Mutations in a nanobody designed against pyridoxamine 5'-phosphate oxidase

The target, bacterial pyridoxamine 5'-phosphate oxidase: MKLEQYFATTKGTGVMATCDGKGEVNTAIYSRPHVLGKDEVAFIMLDRRSHANLMENQQACYLFLEEGHAYQGLRLYMSFLDENTDQELIRSMSRRPKRPDEGEQEKKFLVRFRVNKVLNLLGGEQKTLE

The starting nanobody, numbered sequentially along its chain: QVQLQESGGGLVQPGGSLRLSCTASESILRFLVMGWYRQISGKERELVARIAISNGVTDYSDSVKGRFTITRDNTKNTVYLQMNSLKRGDTAVYYCNAKEFSTGPSESIWGQGTQVTVSS

Predicted structure:
């Protein structure tokens, strides 16, 4: 499957699972990723629990539930690669329009991941990436 | 290294239109944003328009809003700048720019430039 085409044409709700160095799990809502290649994705993250966890444990799972379907979607198993903190670049990629009072935004991280495997939301079928 | 090749520049009358193309030697999915800058003679390069490759979000300078439109075709590894209602003040060398992901400030890749001349 081609992740770029999938996320460009499919709406839904995404949840990222992370854990710290001691195995304490956290989940948070994240919009569809920016696809950078066949097995590379990026997310814009705030400096919150999910990001802090990635600094201790570089593994994540992104669960994506398709809108309007009974249990259709994907699970992306991912490893942290690196990140970029260029706030102007990140703003230029954001769907939100620039607000007149935009002086108080939290620091953002554009975090890049390797997608190690993709499973269907239900069952264990692994998808081949293209 | 990825190369950017611009085309579509030329001589046009005020009020006319041109379409610039920028084709990358590799898939543009690897870039975070691509765009167009211009250098008016005797001035510094300035942003004209840019587009985020993954989601199509656009950004325009105030001087070109409503007249220029940036688009992308990921299957052709190409970004376009449709330039309408051209003015003499739009005369410049237009450069394609792409920014890759990096661990520090994102690095830019530049094309060689294409001349746009608006003259009667």
């Amino acid at each position: 499957m081609k992740l770029e085409q999938y996320f460009a044409t499919t709406k839904g709700t995404g949840v990222m699972a992370t854990c710290d160095g001691k195995g304490e799990v956290n989940t948070a809502i994240y919009s569809r990723p920016h696809v950078l290649g066949k097995d590379e994705v990026a997310f814009i993250m705030l400096d919150r629990r999910s990001h802090a966890n990635l600094m201790e444990n570089q593994q994540a799972c992104y669960l994506f539930l398709e809108e309007g379907h009974a249990y259709q979607g994907l699970r992306l198993y991912m490893s942290f690669l690196d990140e970029n903190t260029d706030q102007e670049l990140i703003r230029s990629m954001s769907r939100r329009p620039k607000r007149p009072d935009e002086g108080e935004q939290e620091k953002k991280f554009l975090v890049r991941f390797r997608v190690n495997k993709v499973l269907n939301l239900l069952g264990g079928e692994q998808k081949t990436l293209e | 290294q990825v190369q950017l090749q611009e085309s579509g520049g030329g001589l046009v009358q005020p009020g006319g239109s041109l379409r610039l193309s920028c084709t990358a030697s590799e898939s543009i999915l690897r870039f975070l944003v691509m765009g167009w800058y211009r250098q008016i003679s005797g001035k510094e390069r300035e942003l004209v328009a840019r587009i985020a490759i993954s989601n199509g979000v656009t950004d325009y300078s105030d001087s070109v809003k409503g007249r220029f439109t940036i688009t992308r075709d990921n299957t052709k590894n190409t970004v376009y700048l449709q330039m309408n209602s051209l003015k003499r003040g739009d005369t410049a060398v237009y450069y394609c720019n792409a920014k890759e992901f990096s661990t520090g400030p994102s690095e830019s890749i530049w094309g060689q430039g294409t001349q746009v001349t608006v003259s009667s």

All structures and outcomes here were computed, and none reflects a measured structure or affinity.

Trial 1. The starting design, the first reference, received R to N at position 50 and F to A at position 101. R50 in CDR2 had formed a salt bridge with target E88 and touched S92, while F101 in CDR3 had rested against target D82, E83, N84, L110 and R112. The predicted loss was large. The variant could not be placed reliably, perhaps because it gave up both a charge pair and a broad packing surface.

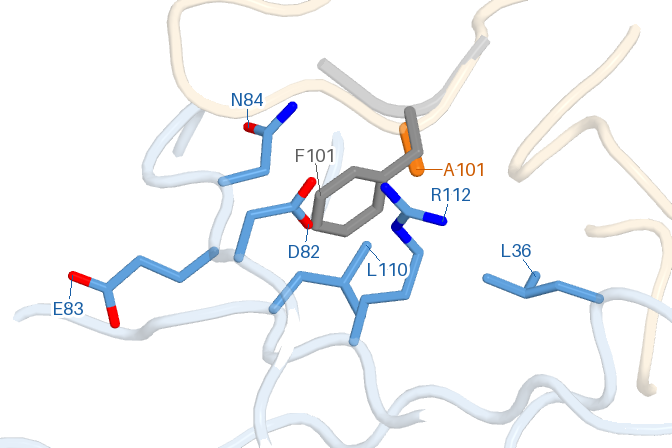
F to A at position 101 near target D82 to N84, L110 and R112, with the old side chain gray, the new one orange and target residues blue. These views use one predicted model apiece and draw its polar contacts as dashes; only those that persist from model to model count as bonds in the text.

Trial 2. CDR3 took S to I at position 102 and S to A at position 106. Both serines had hydrogen-bonded to target N84, S102 through its backbone. The modelled interface deteriorated sharply, leaving no dependable pose. Alanine lacks a hydroxyl and branched isoleucine may have strained the loop, but their effects were not separated.

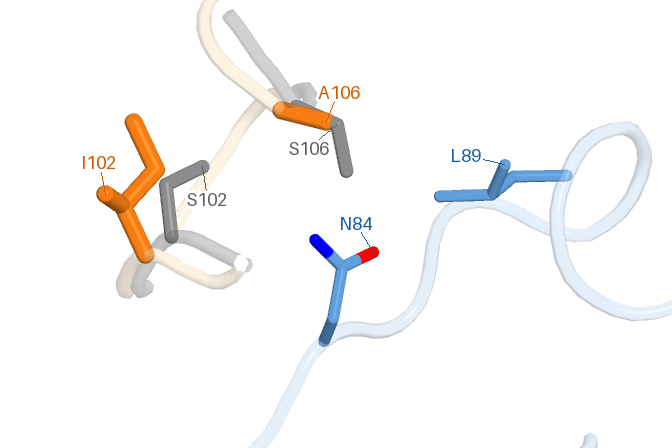
S to I at position 102 and S to A at position 106, with target N84 and L89.

Trial 3. The mutation was F to M at position 101, where the ring had contacted target D82, E83, N84, L110 and R112. It was predicted to improve binding, and this variant became the reference. Methionine kept the same partners, although binder L32 lost its packing against target L89, and binder T103 against target D82. A flexible, nonpolar chain may fit this largely strand surface more comfortably than a rigid ring.

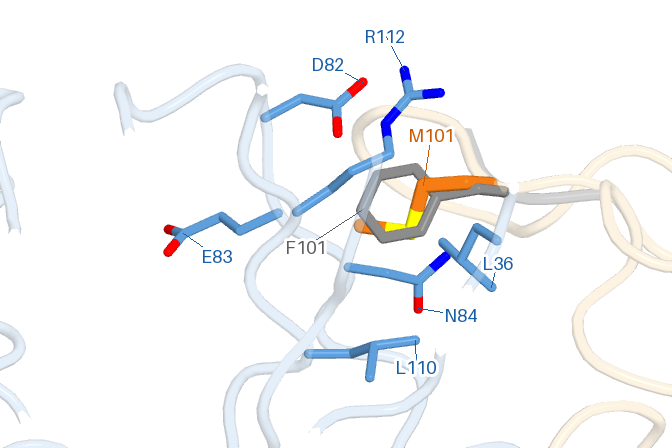
F to M at position 101, with target D82 to N84, L110 and R112.

Trial 4. CDR2 received S to Q at position 54 and V to Y at position 57. S54 had touched and hydrogen-bonded to target H34, and V57 had lain against target loop residues S94 and R95. The variant was expected to be a much weaker binder. Its placement was uncertain, and either larger side chain could have crowded the target.

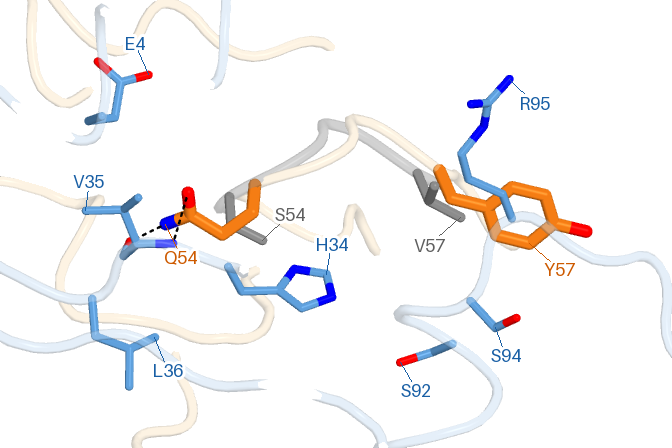
S to Q at position 54 and V to Y at position 57, with target H34, S94 and R95.

Trial 5. CDR1 took L to F at both positions 29 and 32. L29 had touched target E4, and L32 had nestled against target L36, M93 and L110. The pair was computed to be strongly unfavorable. No trustworthy arrangement emerged. Both positions stayed hydrophobic, so size or shape was the likelier problem.

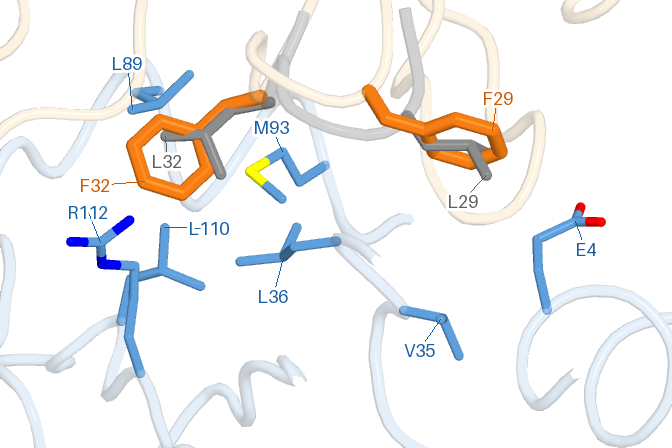
L to F at positions 29 and 32, with target E4, L36, M93 and L110.

Trial 6. L to Q at position 29 came with S to L at position 54, altering the residues that had packed against target E4 and hydrogen-bonded to target H34, respectively. Together they were predicted to impair binding severely. The new contacts could not be established. Replacing the small hydroxyl side chain beside H34 was a plausible cause, though glutamine may have contributed.

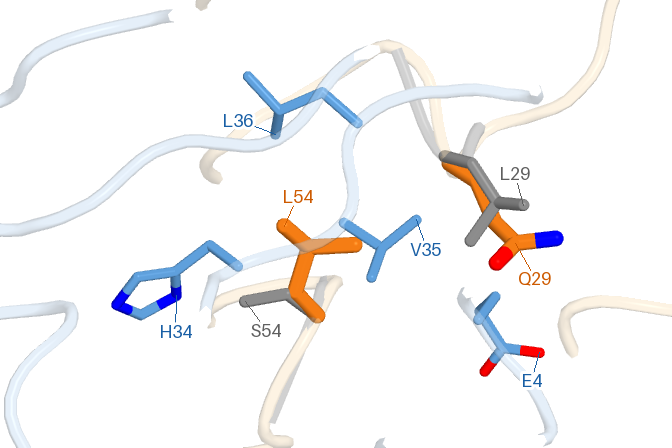
L to Q at position 29 and S to L at position 54, overlaid on the reference pose near target E4 and H34.

Trial 7. The mutations were L to T at position 29 and A to T at position 52, whose original residues had contacted target E4 and M93, respectively. Predicted binding was essentially unchanged, and the reference was retained. T29 only grazed target E4, V35 and L36, while T52 still met target M93. Binder V33 and K99 gained packing against target M93 and L89, whereas binder R50 and V57 lost it against target S92 and S94. These shifts may have balanced out, and close packing at position 29 appeared dispensable.

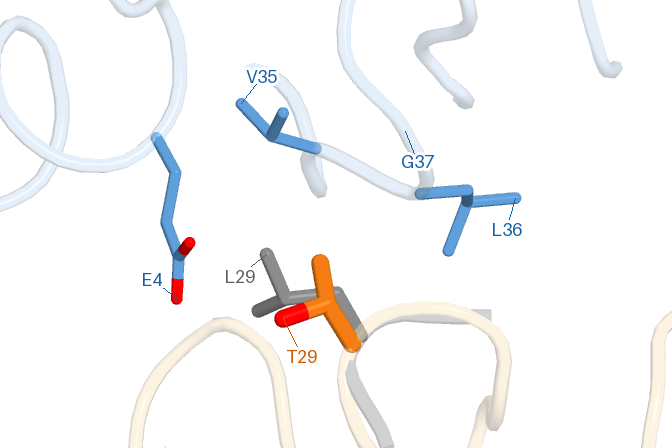
L to T at position 29, with target E4, V35, L36 and G37.

Trial 8. The mutation was L to V at position 32, where leucine had reached target L36, M93 and L110. The modelled interface deteriorated greatly. Valine contacted target L89, M93 and L110 but no longer L36. Also lost were the binder's V57 packing with target S94, its D59 salt bridge to target R91 and its G104 backbone hydrogen bond to target N84. The shorter side chain probably fitted the hydrophobic patch poorly, disturbing the other loops as well.

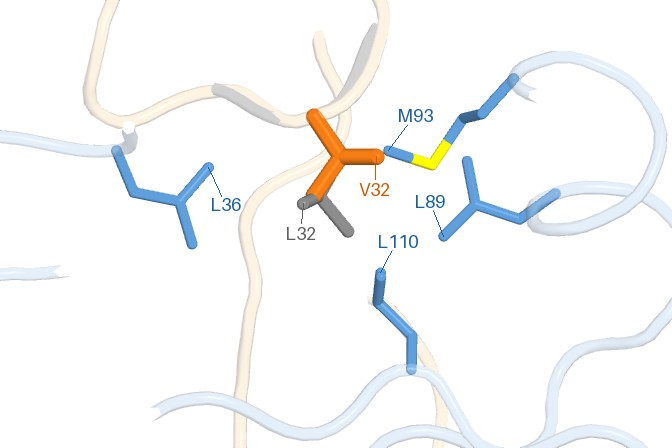
L to V at position 32, with target L36, L89, M93 and L110.

Trial 9. M to Y at position 101 replaced the side chain lying against target D82, E83, N84, L110 and R112. A large predicted loss followed. Tyrosine kept those partners and added hydrogen bonds to target D82 and the backbone of D82 and E83. However, binder L32 lost target L36, and binder S106 lost its bond to target N84. Accommodating a longer, polar-tipped ring may have cost more than the new bonds returned.

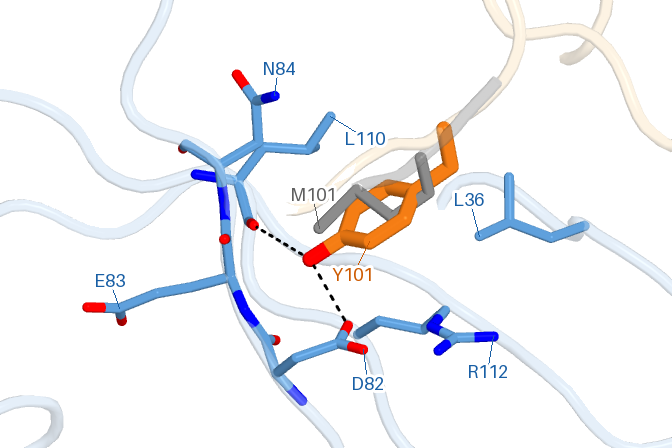
M to Y at position 101, with target D82 to N84, L110 and R112.

Trial 10. L to S at position 32 changed the contact with target L36, M93 and L110. It was computed to be highly unfavorable, and the binding geometry was unresolved. A small polar residue would presumably leave this hydrophobic patch unfilled.

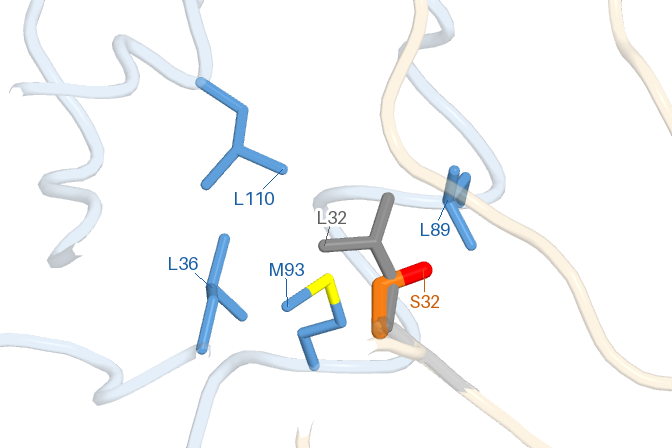
L to S at position 32, overlaid on the reference pose near target L36, L89, M93 and L110.

Trial 11. The mutation was R to I at position 50. Arginine had paired with target E88 and touched S92, while sitting near the like-charged target R91. This variant was expected to be a weaker binder. Isoleucine only brushed S92, and binder D59 lost its salt bridge to R91, although binder L32 regained target L89. The lost charge pairs apparently outweighed any relief from repulsion along this helix.

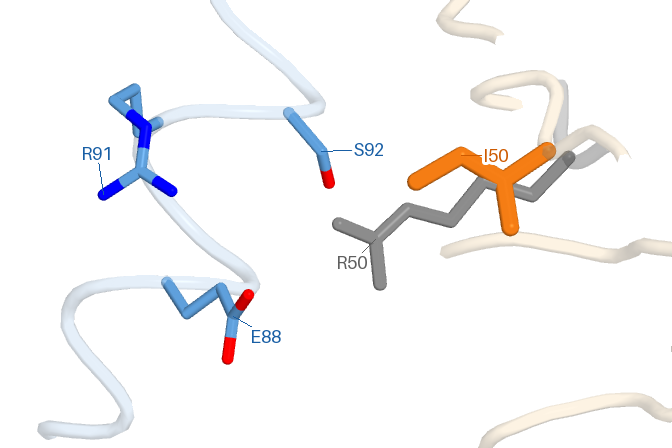
R to I at position 50, with target E88, R91 and S92.

Trial 12. L to M at position 29 accompanied N to E at position 55. L29 had touched target E4. N55 had hydrogen-bonded to the backbone of target M93 and, through its own backbone, to target R95. The predicted loss was large, with no reliable pose to inspect. Glutamate cannot donate a hydrogen bond as the asparagine amide does, a possible explanation that this paired change could not confirm.

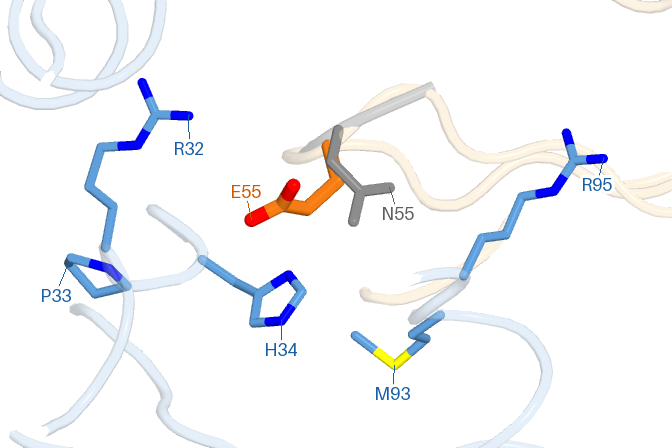
N to E at position 55, with target H34, M93 and R95.

Trial 13. L to W at position 32 replaced the leucine facing target L36, M93 and L110. It was predicted to impair binding greatly. The nanobody had no well-defined placement, and the indole was probably too bulky for the space that leucine occupied.

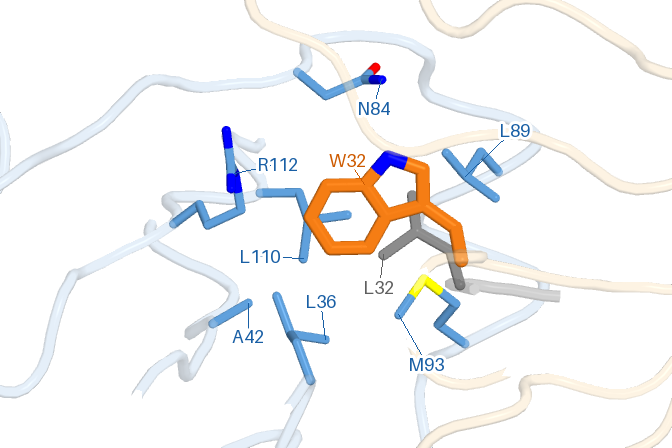
L to W at position 32, with target L36, L89, M93 and L110.

Trial 14. L to F at position 32 was combined with S to A at position 54. Leucine had contacted target L36, M93 and L110, and serine had bonded to target H34. The modelled interface deteriorated severely, and its contacts could not be assigned. Crowding by the ring, loss of the hydroxyl, or both may have been responsible.

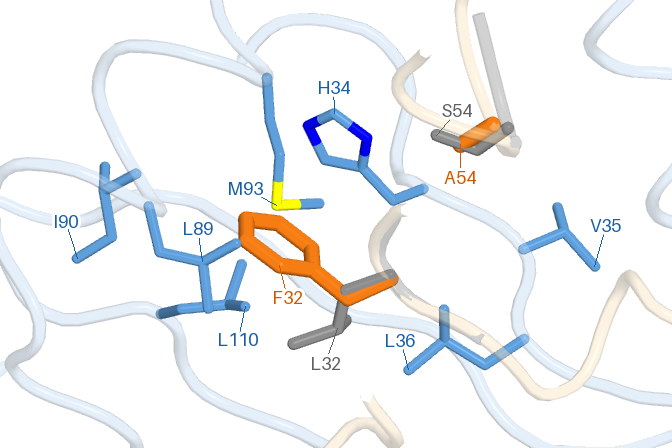
L to F at position 32 and S to A at position 54, overlaid on the reference pose near target H34, L36, M93 and L110.

Trial 15. S to K at position 54 altered only the hydrogen-bonding partner of target H34. The result was expected to be a far weaker binder. Although no credible pose was available, this single mutation showed that the position was sensitive in its own right. A long, charged side chain probably could not reproduce serine's close fit.

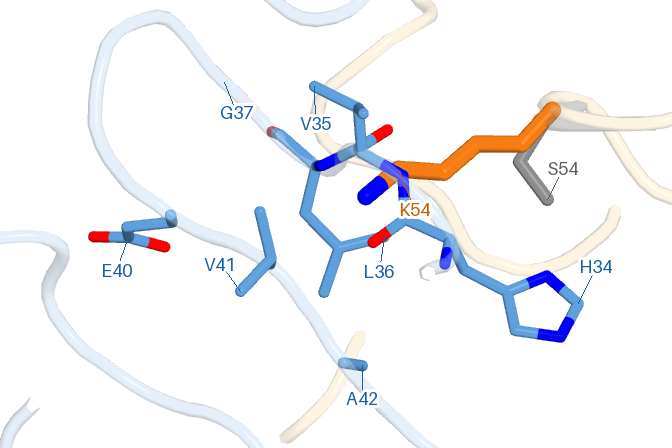
S to K at position 54, overlaid on the reference pose near target H34, V35 and L36.

Trial 16. The mutation was M to D at position 101, where methionine had met target D82, E83, N84, L110 and R112. It was computed to be very unfavorable, and the complex could not be modelled with confidence. Aspartate likely sacrificed nonpolar packing while bringing negative charge toward the target's D82 and E83.

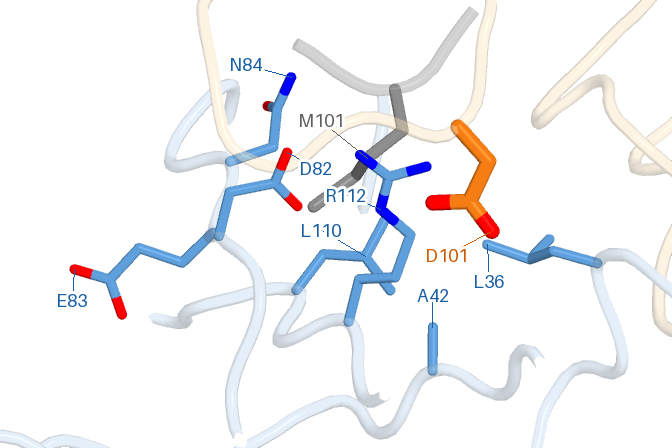
M to D at position 101, overlaid on the reference pose near target D82 to N84, L110 and R112.

Trial 17. V to E at position 33 changed a CDR1 residue that had leaned on target L89. This brought a steep predicted loss and left the orientation uncertain. Burying a carboxylate against leucine would plausibly be costly.

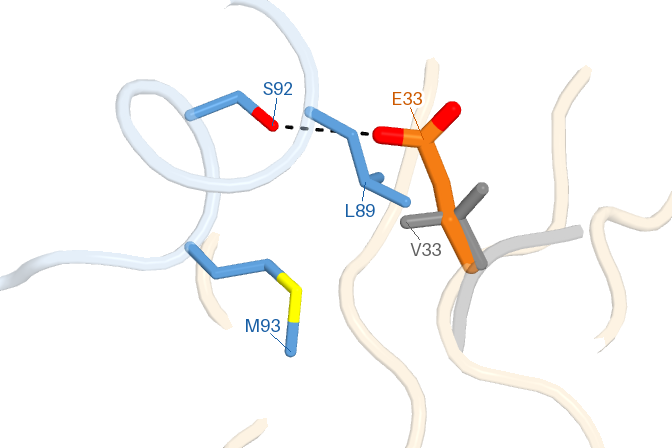
V to E at position 33, with target L89, S92 and M93.

Trial 18. CDR3 received T to R at position 103 and P to V at position 105. T103 had only skimmed target D82 and E83, as P105 had target N84. The modelled interface improved, and both mutations entered the reference. The backbones of binder R103 and G104 gained hydrogen bonds to target D82, V105 remained marginal at target N84, and binder S106 lost its bond to N84. No salt bridge appeared for the arginine, so the gain may have come from a repositioned backbone, with neither mutation separately creditable.

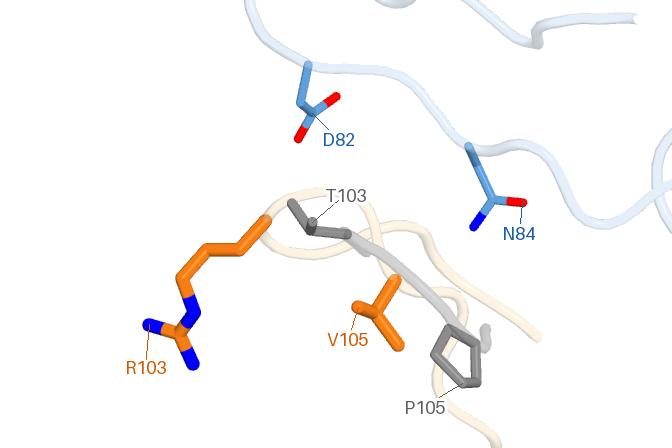
T to R at position 103 and P to V at position 105 near target D82 and N84, with the old binder overlaid on the new pose.

The best design overall: QVQLQESGGGLVQPGGSLRLSCTASESILRFLVMGWYRQISGKERELVARIAISNGVTDYSDSVKGRFTITRDNTKNTVYLQMNSLKRGDTAVYYCNAKEMSRGVSESIWGQGTQVTVSS

It carried F to M at position 101, T to R at position 103 and P to V at position 105. It was expected to be a much stronger binder than the starting design, although its modelled interface was only moderately confident.

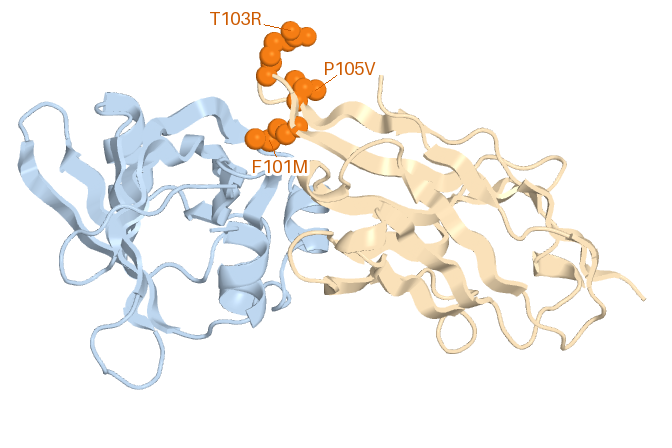
The final complex, with the target pale blue, the binder pale orange and side chains that differ from the start as orange spheres.

Against this target, the predictions favored a closely fitted hydrophobic center, with binder L32 against target L36, L89, M93 and L110, and binder V33 against target L89. Smaller, polar or bulky aromatic residues at position 32 were disfavored, as was negative charge at position 33. At position 101, flexible, nonpolar methionine was preferred to phenylalanine, and strongly preferred to tyrosine or aspartate.

Around that center, the predictions favored a small serine at position 54 for target H34, arginine at position 50 for target E88, and a CDR3 backbone able to hydrogen-bond to target D82 and N84. The best design also kept binder N55 bonded to target M93 and R95, and binder D59 paired with target R91, though neither was tested alone. Positions 29 and 52 tolerated threonine together. The modelled results argued against lysine at position 54, against trading R50 for a nonpolar side chain, and against adding hydrogen bonds at the expense of fit.